Interviewer: What is the target, and where does the antibody sit on it?

Designer: It is a bacteriophage protein, or possibly one domain of it. The binder, an antibody Fv, lies across a helical stretch and reaches the neighbouring loops and strands. All structures and outcomes here are model predictions, so experiments might show something different.

Interviewer: These are the starting sequences.

Target: MQTETFSEYRSCAIRTVVTTEEDGRYTAAAIVADRDGETRTLGVEGNFAESDEARDRAMELAIAWIQQRSIVSERCVRHA

Starting Fv: VH: QITLKESGPTLVKPTQTLTLTCTVSGFSLSSRLVHWIRQPPGKALEWLGVILQLGITYYNAAFMSRLTITKDNSKNQVVLTMNNMDPVDTATYYCARPGDEDDKRFYWGQGTLVTVSS VL: DIQMTQSPSSLSASVGDRVTITCKASQDISDYLAWYQQKPGKAPKLLIYDASSLATGVPDRFSGSGYGTDFTFTISSLQPEDIATYFCQQNYSIRLTFGQGTKLEIK

In silico complex, binder last:
Amino acid sequence: MQTETFSEYRSCAIRTVVTTEEDGRYTAAAIVADRDGETRTLGVEGNFAESDEARDRAMELAIAWIQQRSIVSERCVRHA
Amino acid sequence: QITLKESGPTLVKPTQTLTLTCTVSGFSLSSRLVHWIRQPPGKALEWLGVILQLGITYYNAAFMSRLTITKDNSKNQVVLTMNNMDPVDTATYYCARPGDEDDKRFYWGQGTLVTVSS
Amino acid sequence: DIQMTQSPSSLSASVGDRVTITCKASQDISDYLAWYQQKPGKAPKLLIYDASSLATGVPDRFSGSGYGTDFTFTISSLQPEDIATYFCQQNYSIRLTFGQGTKLEIK
């Protein structure tokens, strides 16, 4: 089962996806929109006992990835 | 003013553990990532790893068996620990962070040379 | 990991010459590539980001181009103060990687 959360950071859309595994643990990924209409999937290594923890780690990775690129770019500016 | 400054021993012996501290100012470690990068004399830069704002770390696979990055947000410190030092690990070690929307530069520390020699 | 292959490893040119350095990525990195200048004993200085954008305060004789895997850095008219090592860096991944560098000297 998957649960999705939608957020935004510095005008970049972030979608977090938390998957409930067969053993009841959780894995997560973040999907970040690029200004060219492409998306990038950022997988979080490991698994977690709680869904909220998995989501927060995906959000952390997405924000860090955007920060790494944000020095100069309007890369994730929304379409008008 | 955003600054990063590396400190620690300048000389270690082979097999010893290196501990370097990156002290930051002008931003919060709770909201920004920090990389560790090194450069052996006359050679290319090598990325060692990164610690993210809430503590997730990523390491260069070549170093991950002996490398640990930790931080203390309240002390504004990011700490690199590298076990089993060898003379080939002689390098200038930098901490660095990407720039912000308000600032169009990448912030590097001044670097610290660590020599590994018996 | 994303490997950055830079060429040439060294280059000697005269003042006023056009200088070209290339970087090739082992996979598509879009335009997530930066070019740096490094002088001996100094931390690297950003010149070009996002493959082609000039960093603040950098002279416009420096330029970059490319997308995907093949990237080019150009100095349109070499000046004496441009003696340095130049290298590319990808930031497509949180795991940064760097080209091996090009040492530029004046003839």

How do we tell the residues apart?

Designer: H: marks the binder's heavy chain and L: its light chain, while residues without a prefix belong to the target. Numbering runs sequentially along each chain, with no antibody scheme. Each mutant is made from the best design so far and compared with it.

Interviewer: What does L:D31K do in CDR-L1?

Designer: It ranks about the same as the start. L:Asp31 forms salt bridges with the target's Arg35 and Arg75, whereas the lysine pairs with Asp34 and Asp36. This patch offers both charges, which probably lets the reversal trade old partners for new. The aspartate stays.

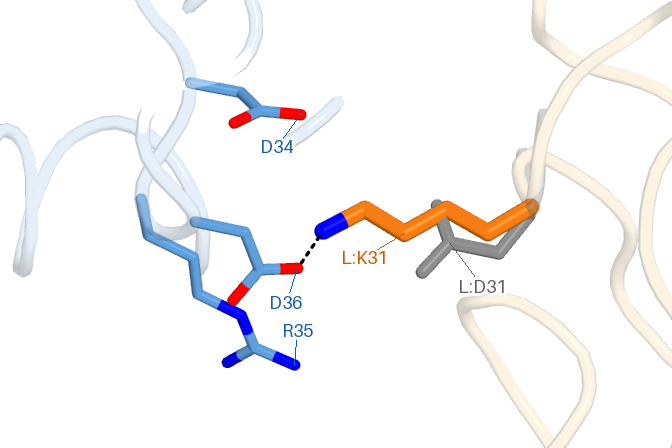
L:D31K near target Asp34, Arg35 and Asp36, with the old binder laid onto the new pose, the old side chain gray, the new one orange and target residues blue. Here and below, any dashes link polar atoms that lie close in one sampled model; the text counts only contacts that most of the models share.

Interviewer: And H:L54R, in CDR-H2?

Designer: The ranking hardly moves, so leucine remains. Both residues rest against Glu60 and hydrogen-bond to it through their backbone, and arginine makes no salt bridge there despite its charge. Elsewhere, the H:Gly99 backbone gains a hydrogen bond to Ser70, while L:Asp31 loses its bridge to Arg75.

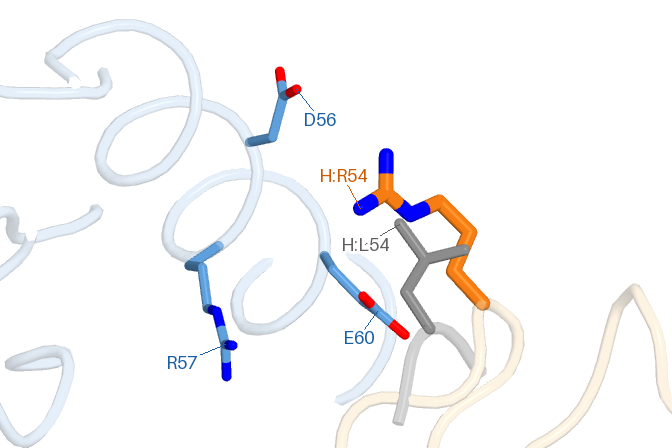
H:L54R beside target Asp56, Arg57 and Glu60.

Interviewer: How does L:Y92K fare in CDR-L3?

Designer: It comes out level and is not kept. The tyrosine lies against Arg40 and hydrogen-bonds to it. Lysine gives that up but retains the backbone bond to Trp65, and Arg69 switches its hydrogen bonding from L:Tyr32 to L:Asn91. The ring seems dispensable, or the rearrangement may make up for it.

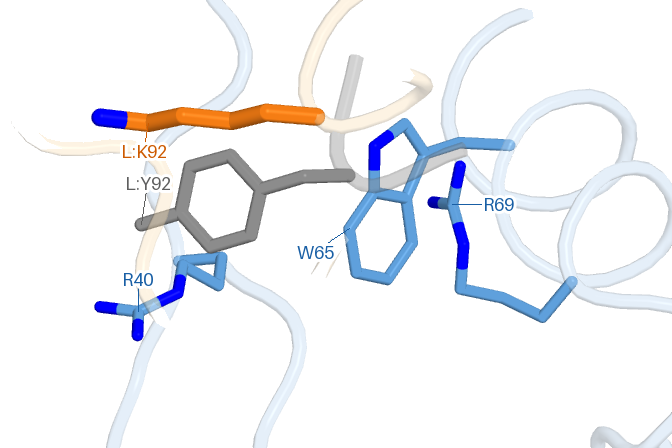
L:Y92K with target Arg40, Trp65 and Arg69.

Interviewer: What about H:D103M, in CDR-H3?

Designer: There is no real change in rank, and aspartate stays. Neither side chain holds a lasting contact with the target, which may be why exchanging a charge for a hydrophobic group matters so little.

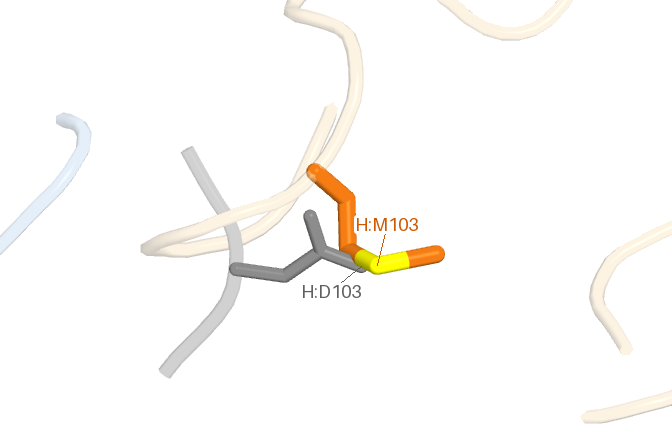
H:D103M, with no target residue near enough to be drawn.

Interviewer: What happens with H:L52D, in CDR-H2?

Designer: That mutant ranks far lower and is dropped. H:Leu52 sits against Glu60, Leu61 and Ala64 on the target helix. With aspartate, the complex has no reliable predicted arrangement, so I cannot describe new contacts. A likely cause is that it removes a hydrophobic partner for Leu61 and Ala64 while putting a negative charge beside Glu60.

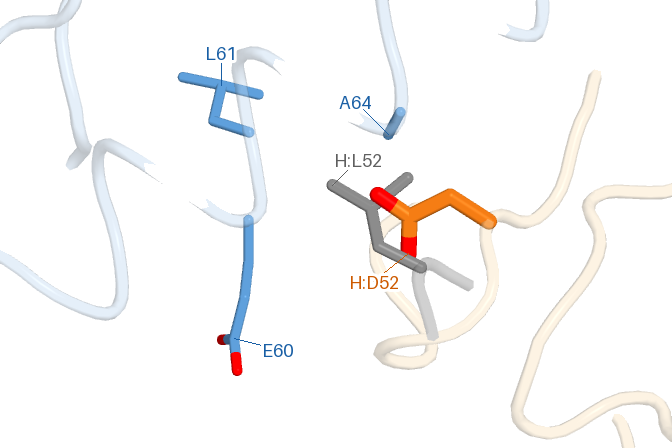
H:L52D with target Glu60, Leu61 and Ala64.

Interviewer: And H:L54F, in the same loop?

Designer: It ranks alongside the best design so far, which remains the start. Phenylalanine keeps the backbone hydrogen bond and the packing with Glu60. Since leucine, arginine and phenylalanine all fare alike, this position seems to work mainly through its backbone.

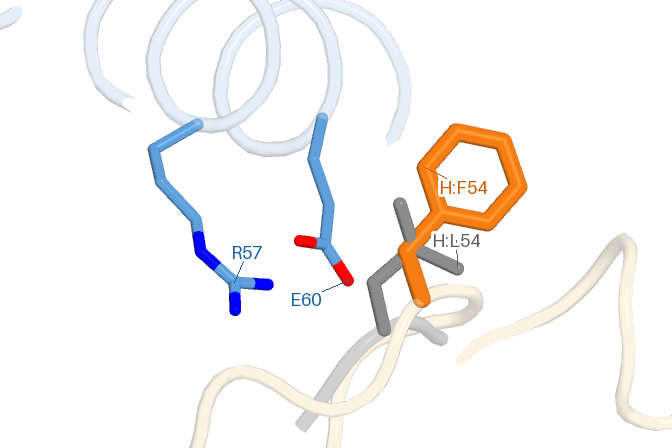
H:L54F next to target Arg57 and Glu60.

Interviewer: Where does L:I94V, in CDR-L3, land?

Designer: Lower, so isoleucine stays. It contacts Ala64, and the smaller valine contacts both Leu61 and Ala64, so the local contacts do not explain the drop. The bridge from L:Asp31 to Arg75 and the hydrogen bond from L:Tyr32 to Arg69 disappear, but each is also lost in mutants that hold their rank. A subtly poorer fit against the helix is possible.

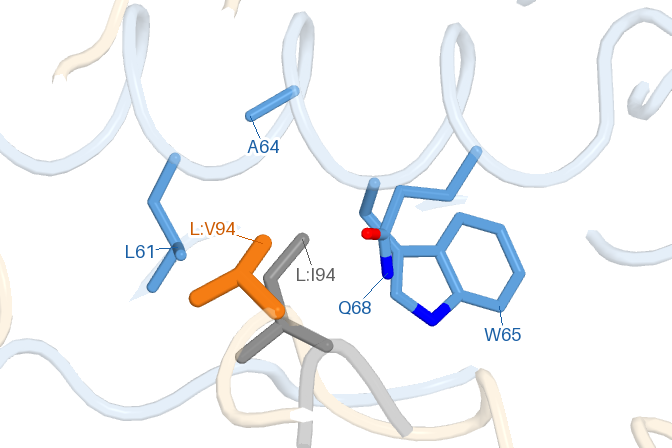
L:I94V among target Leu61, Ala64, Trp65 and Gln68.

Interviewer: What comes of combining H:H35L in CDR-H1 with H:K104F in CDR-H3?

Designer: The pair ranks higher and gives a new best design so far. H:His35 hydrogen-bonds to Gln68, which the leucine only brushes. H:Lys104 grazes Ile71, and the phenylalanine has no stable contact at this stage.

The binder also shifts on the target. H:Leu33 gains a backbone hydrogen bond to Gln67 and settles against Gln68, and the L:Asn91 backbone bonds to Trp65. Meanwhile L:Asn91 stops packing with Gln68, and L:Tyr32 loses its bond to Arg69. The benefit may come from this reseating, but neither replacement can be credited alone. Both carry forward.

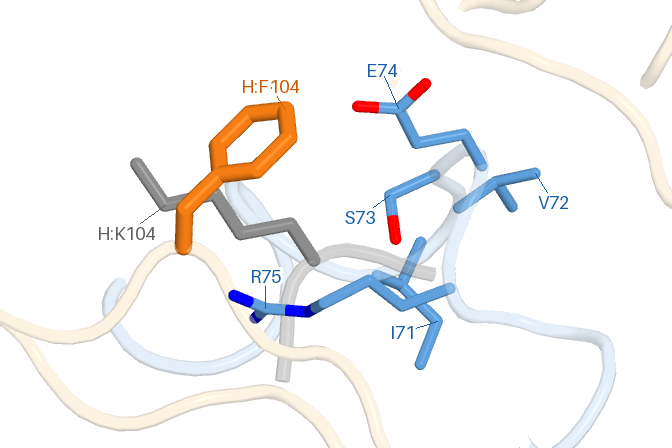
H:K104F, one replacement of the pair, with target Ile71, Val72, Ser73, Glu74 and Arg75.

Interviewer: On that background, what does L:I94R do?

Designer: It ranks far lower and is discarded. By now L:Ile94 nestles against Leu61, Ala64 and Trp65, with a backbone hydrogen bond to Gln68. The arginine mutant cannot be placed on the target with confidence. A long, charged side chain probably suits this hydrophobic patch poorly, and the valine result suggests that size and shape matter too.

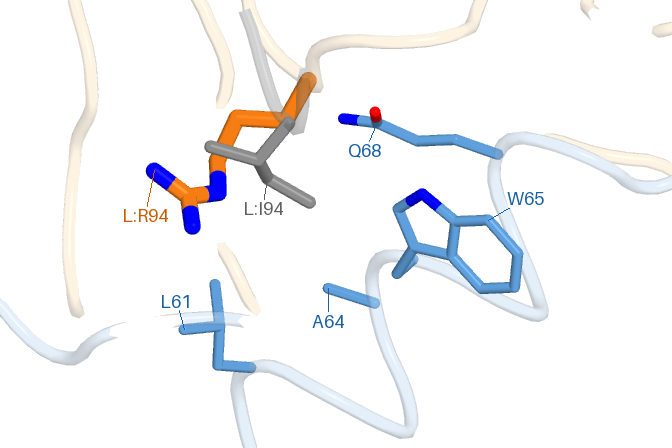
L:I94R with target Leu61, Ala64, Trp65 and Gln68.

Interviewer: How about H:D102G, in CDR-H3?

Designer: This one ranks higher and is carried forward. The aspartate has no persistent contact, and glycine only skims Ser70 and Val72. However, the neighbouring H:Asp103 gains a backbone hydrogen bond to Ser70, and L:Asp50 gains a salt bridge with Arg75. Glycine's small size and backbone freedom may let CDR-H3 settle closer to the target's loop.

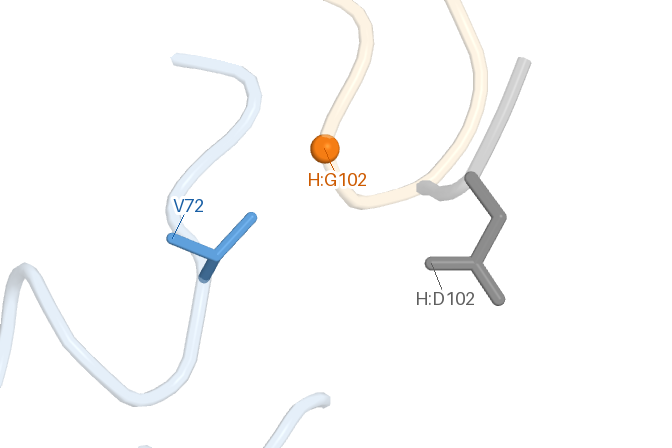
H:D102G near target Val72, with the old binder laid onto the new pose.

Interviewer: And H:P98L, also in CDR-H3?

Designer: The mutant ranks far lower, so proline stays. H:Pro98 lies against both Gln67 and Gln68, while leucine keeps only Gln68. H:Gln53 loses its packing and hydrogen bond with Glu60, and the bond from H:Asp103 to Ser70 goes too, although H:Ile56 picks up contact with Arg57. Proline restricts the backbone, so it may hold a loop shape that the wider interface depends on.

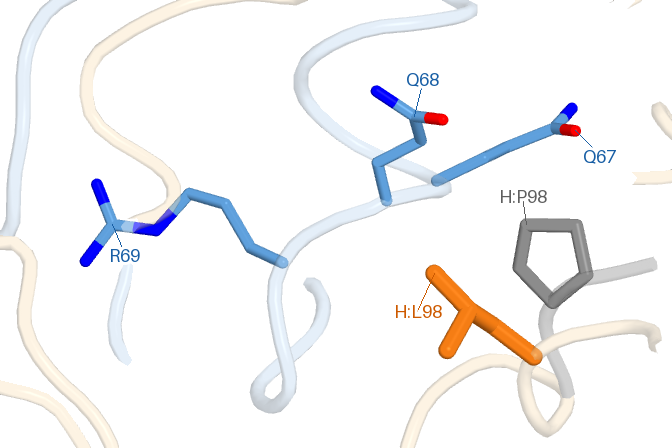
H:P98L beside target Gln67, Gln68 and Arg69.

Interviewer: What is the result of H:I56S, in CDR-H2?

Designer: It ranks higher and becomes the best design so far. Isoleucine simply leans on Glu60. Serine hydrogen-bonds to Arg57 and Glu60, and its backbone bonds to Glu60 as well. A small hydroxyl side chain plausibly suits this charged end of the helix better than a branched hydrocarbon does.

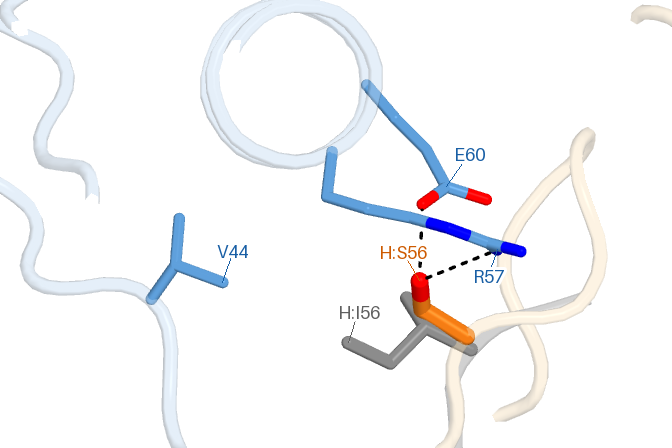
H:I56S with target Val44, Arg57 and Glu60.

Interviewer: What does H:R32A do in CDR-H1?

Designer: The rank is essentially unchanged, and the replacement is not adopted. H:Arg32 sits close to the target's Arg10, positive against positive. Alanine removes that pairing and makes only glancing contact with Gln67, while the L:Ser93 backbone gains a hydrogen bond to Gln68. The apparent repulsion seems to cost little.

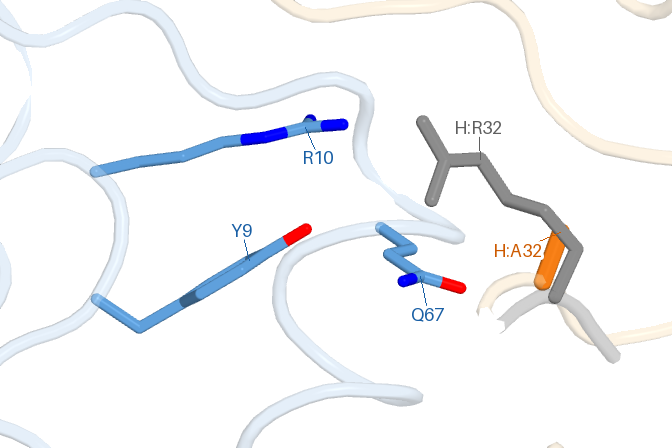
H:R32A near target Tyr9, Arg10 and Gln67.

Interviewer: And H:R32K, at the same position?

Designer: That also ranks about the same, so arginine stays. Lysine keeps a positive charge near Arg10. With similar results whether the charge is present or absent, this position appears to have little influence.

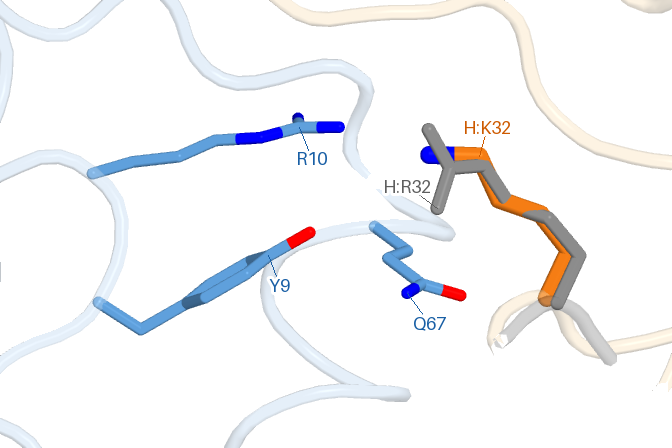
H:R32K near target Tyr9, Arg10 and Gln67.

Interviewer: How does L:R95H, in CDR-L3, compare?

Designer: It roughly ties with the best design so far and is left out. The arginine's salt bridge with Glu45 becomes a hydrogen bond from histidine. A polar partner for Glu45 may be enough, without a full positive charge.

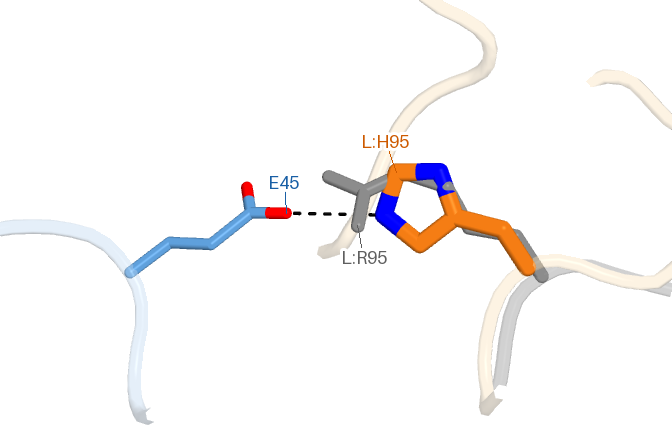
L:R95H beside target Glu45.

Interviewer: What about H:F104S in CDR-H3 together with L:L96I in CDR-L3?

Designer: The ranking holds steady, and neither is kept. H:Phe104, which now rests on Ser70 and Val72, gives way to a serine that contacts Ile71. L:Leu96 and its isoleucine replacement both sit against Gln68. The aromatic ring does not look essential, though one replacement could be masking the other's effect.

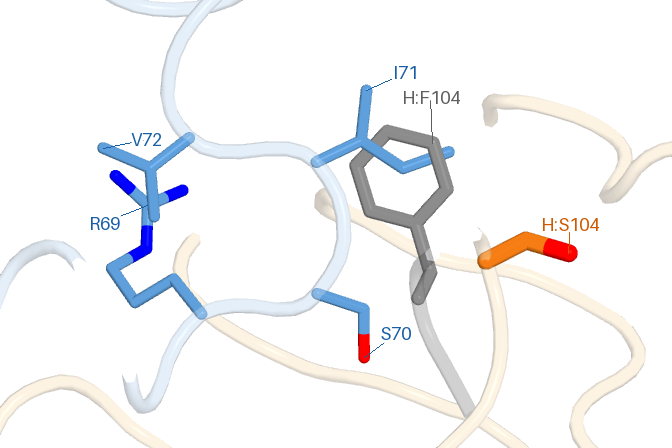
H:F104S, one replacement of the pair, with target Arg69, Ser70, Ile71 and Val72.

Interviewer: Which design is best overall?

Designer: The one carrying H:H35L, H:I56S, H:D102G and H:K104F, with the light chain unchanged. It ranks far higher than the start, and its interface is predicted with confidence.

Final Fv: VH: QITLKESGPTLVKPTQTLTLTCTVSGFSLSSRLVLWIRQPPGKALEWLGVILQLGSTYYNAAFMSRLTITKDNSKNQVVLTMNNMDPVDTATYYCARPGDEGDFRFYWGQGTLVTVSS VL: DIQMTQSPSSLSASVGDRVTITCKASQDISDYLAWYQQKPGKAPKLLIYDASSLATGVPDRFSGSGYGTDFTFTISSLQPEDIATYFCQQNYSIRLTFGQGTKLEIK

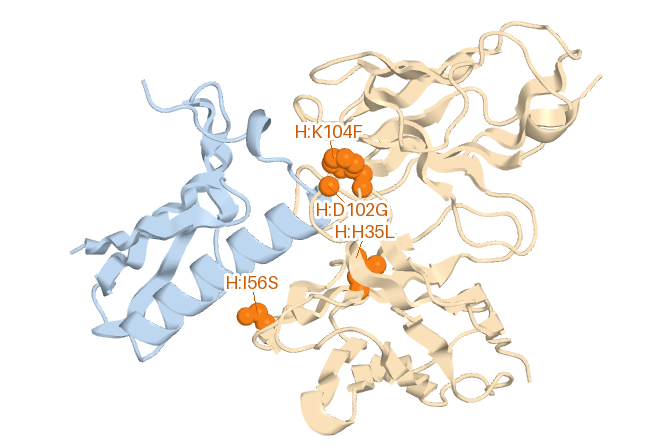
The whole final complex, with the target pale blue, the binder pale orange and the side chains that differ from the start as orange spheres.

Interviewer: So what does this target want from a binder?

Designer: The predictions favor hydrophobic side chains against the helix face formed by Leu61, Ala64 and Trp65, supplied by H:Leu52 and L:Ile94. They also favor H:Pro98 against Gln67 and Gln68, with H:Leu33 alongside. At Arg57 and Glu60 they prefer hydrogen bonds, from the small, polar H:Ser56 and the CDR-H2 backbone. Near Ser70 and Val72 they favor the compact H:Gly102, while H:Leu35 and H:Phe104 are supported only as a pair.

Around this core, L:Asp31 and L:Asp50 meet target arginines, and L:Arg95 meets Glu45. There seems to be room for variation at H:32, H:54, H:103, L:31, L:92 and L:95, where the replacements tried leave the ranking about where it is. To preserve predicted binding, avoid putting charge at H:52 or L:94, shortening L:Ile94 to valine, or exchanging H:Pro98 for a larger, more flexible residue such as leucine.